Scientist: The binder covers a patch of strands and loops on a Chloroflexota protein containing an (S)-ureidoglycine aminohydrolase cupin domain.

The target is: MSNQDGLIRSIDPHSAVLDSWPITERDILQGTPAASGKVLWQSDNQCLLNGVWSCTPGSFEFDFTWDETIYFINGRVEISDESGHSQIYNGGDYIHITKGTKTVWKVKQKILKVFYIRSDDPVVF

The starting design, an 81-residue minibinder, is: MTEEEKIELFYEKSDELFDLLMEAGLDEALNKFANAASEDPRSVGKYKEEIMDLLDEAFEEDPEAAEKYKDRIKEVAEILE

What is that surface like?

Colleague: It is rich in arginine and lysine, and the binder meets it with helices 1 and 2. Every structure and binding effect we discuss is computed, not measured. Each variant is compared with the parent, the best design so far.

Scientist: Binder A37, in helix 2, grazes target Q109. What does A37H do to affinity?

Colleague: Lowers it sharply, by prediction. No reliable pose emerges, so I can only infer that the histidine ring is too bulky here.

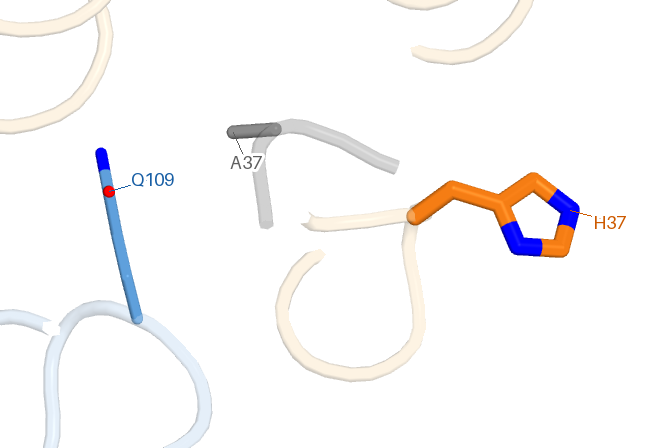
A37H is overlaid on the parent's pose near Q109, with the old side chain gray, the new one orange and target residues blue. Each close-up shows one of several predicted models, with close polar atoms joined by dashes; the text goes by what most predictions agree on, which may be fewer bonds.

Scientist: D15, in helix 1, packs against target R76 and forms a salt bridge with it. I can only fund improvements. Does D15N qualify?

Colleague: It doesn't; predicted binding drops steeply and the pose becomes uncertain. Asparagine has a similar shape but no charge, which suggests the salt bridge matters.

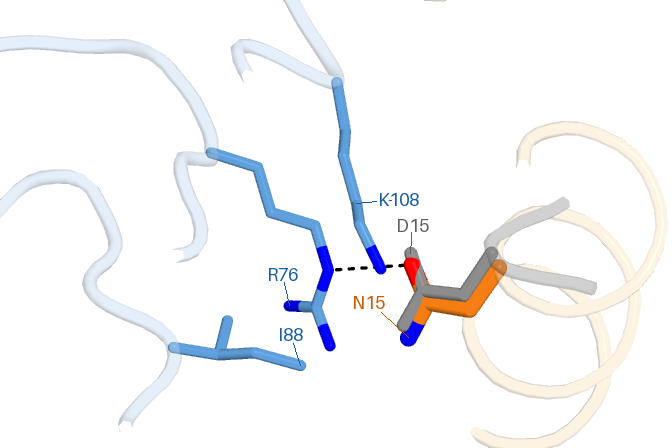
D15N is shown with target R76, I88 and K108.

Scientist: L30, in helix 2, makes no consistent target contact. Is L30S going to bind worse?

Colleague: Yes, worse in the prediction, with no dependable pose. The contacts don't explain why.

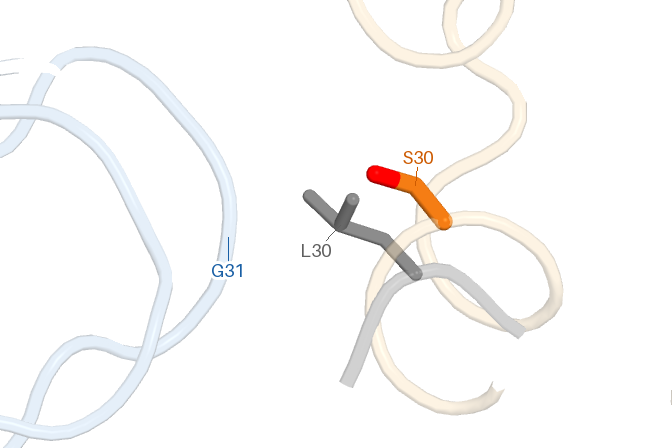
L30S is shown beside target G31.

Scientist: Back to A37, at the edge of target Q109. How does A37G affect affinity?

Colleague: Computed affinity falls a long way, and the binder's placement is unclear. Glycine removes the methyl group and tends to loosen helices, so the site may need small size and helix support together.

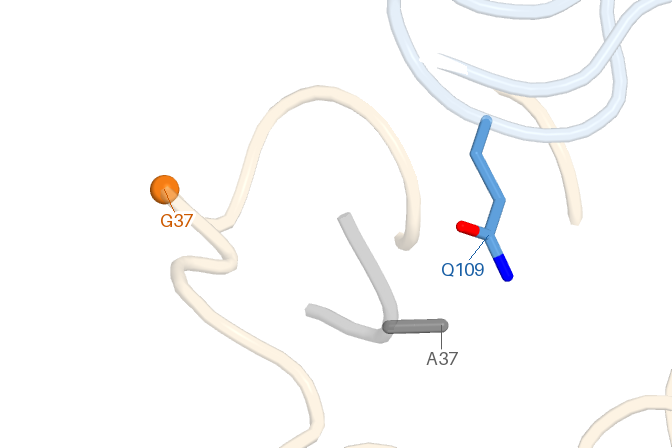
A37G is overlaid on the parent's pose near target Q109.

Scientist: F18, in helix 1, rests against target V107 and K108. Does F18Y earn a place in my budget?

Colleague: It doesn't; expected binding goes down, without a trustworthy pose. The added hydroxyl may be hard to accommodate where a nonpolar ring fits.

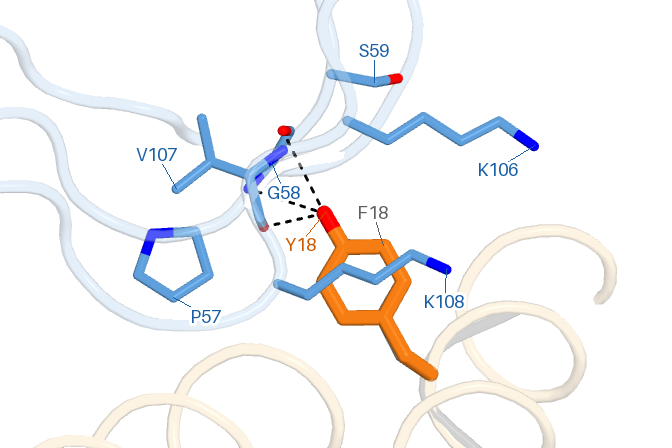
F18Y is shown with target P57, G58, S59, K106, V107 and K108.

Scientist: Y11, in helix 1, lies against target R76 and Q109. Will Y11E bind worse?

Colleague: No, about equally, as modelled. Glutamate loses Q109 but still packs against R76 and adds a salt bridge to it, perhaps offsetting the missing ring. The parent keeps tyrosine.

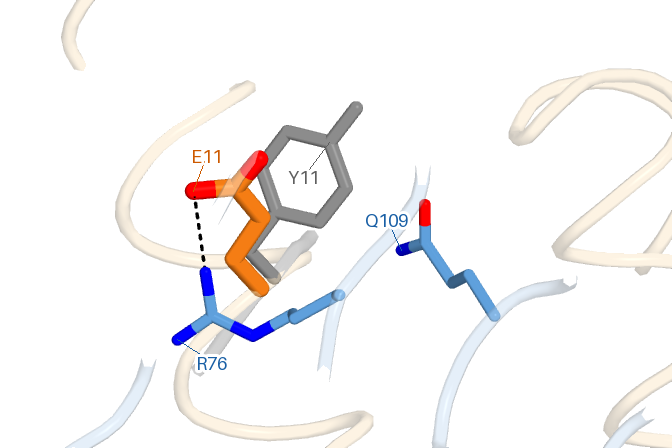
Y11E is shown with target R76 and Q109.

Scientist: S38, in helix 2, touches target Q109 and K110 and hydrogen-bonds to the K110 backbone. What does S38A do to affinity?

Colleague: Lowers it, the prediction says, and leaves the pose in doubt. Alanine has no hydroxyl, so losing that hydrogen bond is the likely cost.

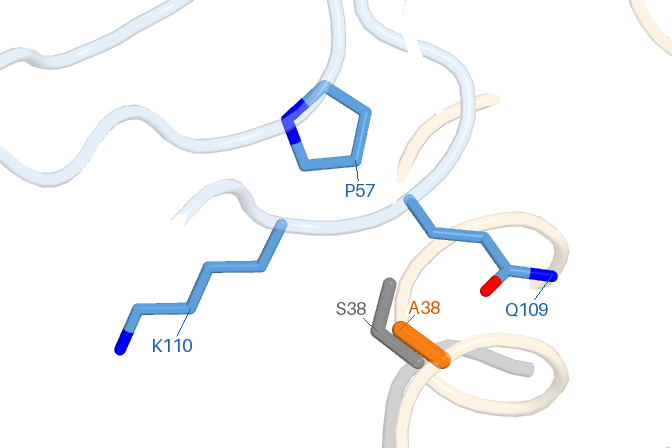
S38A is shown with target P57, Q109 and K110.

Scientist: Take D15 again, paired with target R76. Is D15V worth paying for?

Colleague: No; modelled binding plunges, and no convincing pose remains. Valine cannot pair with arginine and its branching suits helices poorly, and either could contribute.

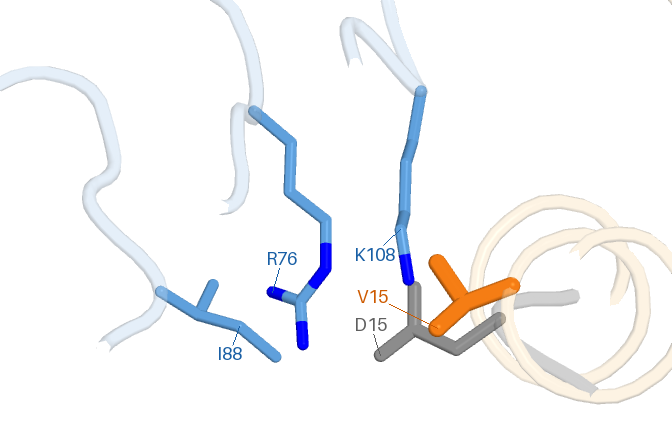
D15V is shown with target R76, I88 and K108.

Scientist: And at that same salt bridge to target R76, will D15E bind worse?

Colleague: Yes, it is predicted to be far worse, again with an unresolved pose. Glutamate keeps the charge but is one carbon longer. Together, the edits here suggest that both charge and reach must match.

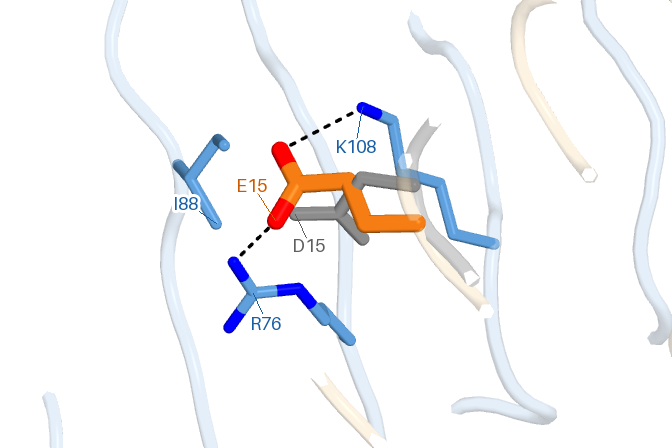
D15E is shown with target R76, I88 and K108.

Scientist: L30 has no regular partner on the target. What does L30N do to affinity?

Colleague: Nothing meaningful; computed affinity holds steady, so the parent stays. Asparagine finds no partner either, but the pose shifts. Binder N35 and A37 gain packing against target K110 and Q109, respectively, while binder M22 leaves target S59. Binder D19 loses its salt bridge to target K108 but escapes the like charge of target E78. These changes may cancel, though why serine fares differently is unclear.

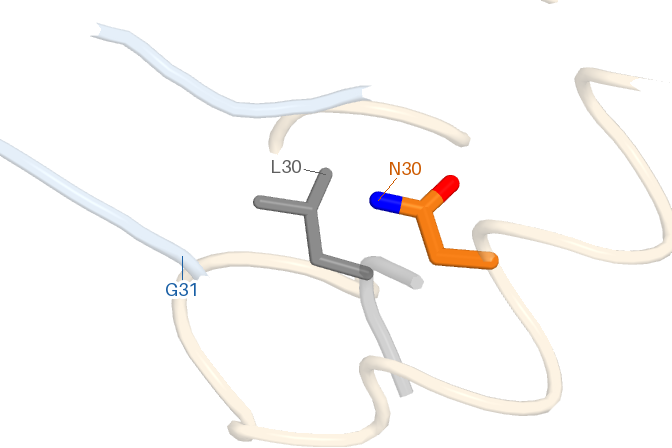
L30N is shown beside target G31.

Scientist: In the parent, D19 on helix 1 forms salt bridges with target K106 and K108, close to target E78. Does D19S qualify for funding?

Colleague: It doesn't; predicted binding declines and the placement is unreliable. Attraction to the lysines probably outweighs any repulsion from E78.

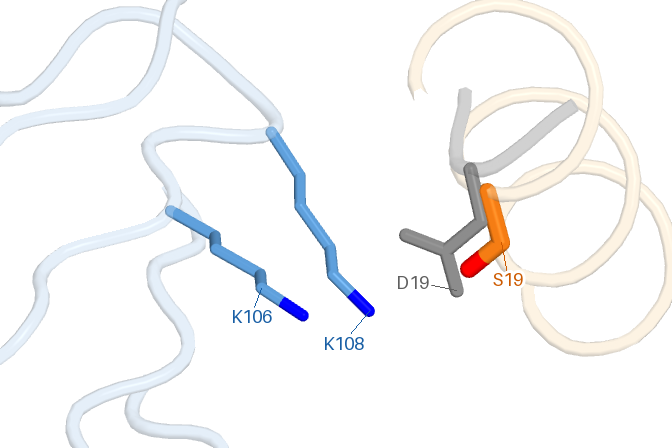
D19S is shown with target K106 and K108.

Scientist: Back to the F18 ring on target V107 and K108. Is F18Q going to bind worse?

Colleague: Yes, much worse by prediction, with no settled pose. Tyrosine adds polarity and glutamine also gives up the ring, so this spot seems to prefer a nonpolar aromatic.

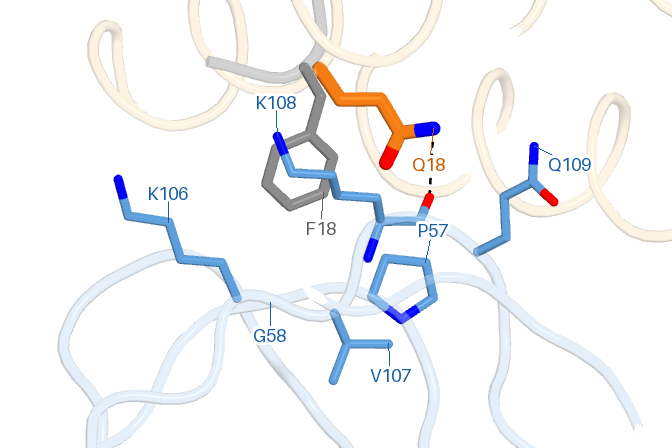
F18Q is shown with target P57, G58, K106, V107, K108 and Q109.

Scientist: S38 meets target Q109 and K110, including that backbone hydrogen bond. What does S38Q do to affinity?

Colleague: Raises it, as computed, and this variant becomes the parent. Glutamine keeps the same partners and the hydrogen bond. It may fill the space better while still donating that bond, which alanine's side chain cannot do, but the contacts alone don't explain the gain.

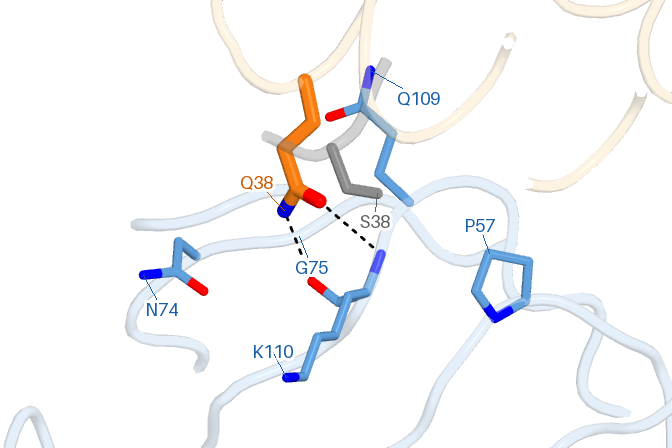
S38Q is shown with target P57, N74, G75, Q109 and K110.

Scientist: In this parent, Y11 packs against target R76. Does Y11I make my budget?

Colleague: It doesn't; expected binding falls heavily and the pose is doubtful. Tyrosine offers arginine an aromatic face, and glutamate, in the earlier parent, offers an opposite charge. Isoleucine has neither, which may be the problem.

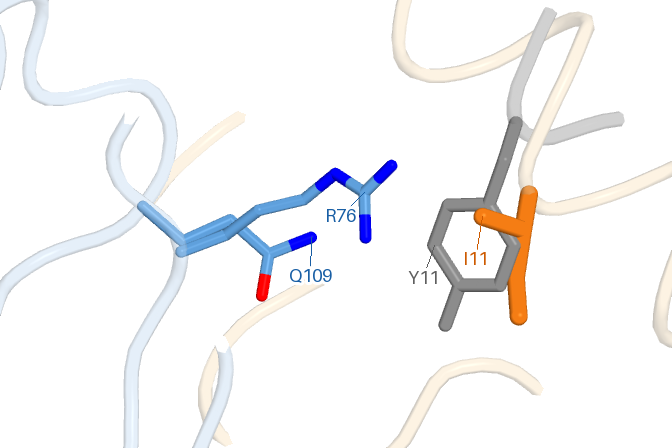
Y11I is shown with target R76 and Q109.

Scientist: M22, in helix 1, now contacts target Q30, G58, S59 and K106. Will M22L bind worse?

Colleague: No, far better in the prediction, so M22L joins S38Q in the parent. Leucine touches only Q30 and K106, so extra partners are not the reason. Its compact, less flexible side chain may sit more neatly against their carbon chains.

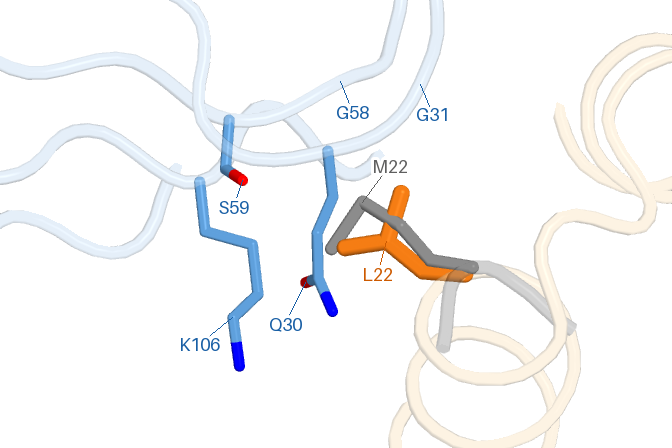
M22L is shown with target Q30, G31, G58, S59 and K106.

Scientist: A37 still just brushes target Q109. What does A37T do to affinity?

Colleague: Lowers it greatly, as modelled. Threonine makes the same glancing contact, which explains little. Like histidine it is larger than alanine, and like glycine it favors helices less, so fit and helix stability are both plausible causes.

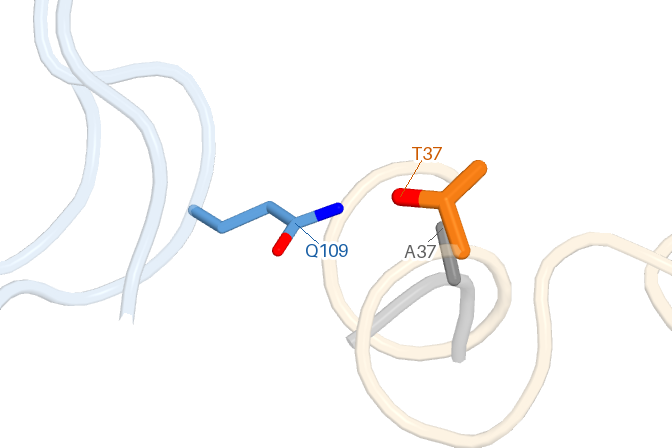
A37T is shown beside target Q109.

Scientist: N31, in helix 2, lightly touches target T32 and P57 in this parent. Does N31Q qualify as an improvement?

Colleague: It doesn't; predicted binding goes down sharply. Glutamine packs against P57, but binder A34 loses its contact there, and binder D15 stops packing against target K108. The longer side chain may nudge the binder out of place.

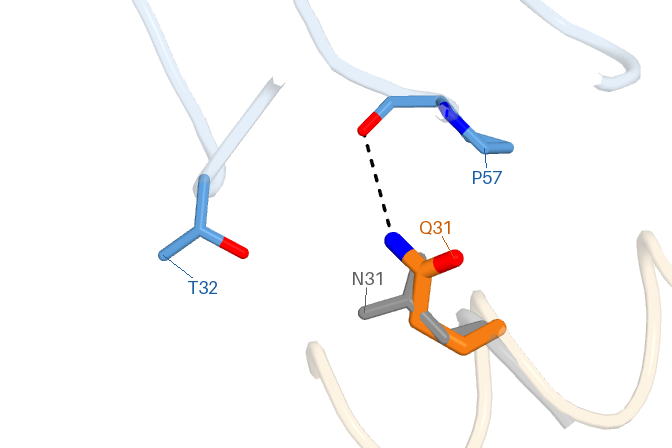
N31Q is shown with target T32 and P57.

Scientist: Which design comes out best overall?

Colleague: M22L+S38Q, which has a confidently modelled interface and is predicted to bind far better than the starting design.

Its sequence is: MTEEEKIELFYEKSDELFDLLLEAGLDEALNKFANAAQEDPRSVGKYKEEIMDLLDEAFEEDPEAAEKYKDRIKEVAEILE

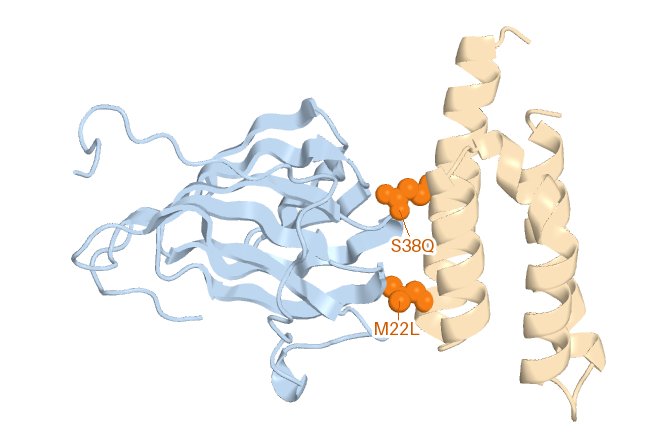
The final complex shows the target in pale blue, the binder in pale orange and the changed side chains as orange spheres.

Scientist: So what does this target want from a binder?

Colleague: On helix 1, the predictions favor aspartates facing the positive charges: D15 pairs with target R76 and K108, and D19 with target K106. They favor phenylalanine at 18, against target P57, K106, V107 and K108, and leucine at 22, against target Q30 and K106. Position 11 suits tyrosine beside target R76, with glutamate about equal in the starting design.

On helix 2, they favor glutamine at 38, hydrogen-bonded to the target's K110 backbone, and alanine at 37. Binder A34 rests on target P57, though no variant tests it.

The predictions argue against neutralizing either aspartate, lengthening D15 or N31, adding polarity at 18, or placing isoleucine at 11, serine at 30 or alanine at 38. At 37, both larger side chains and glycine fare much worse, even though alanine hardly meets the target.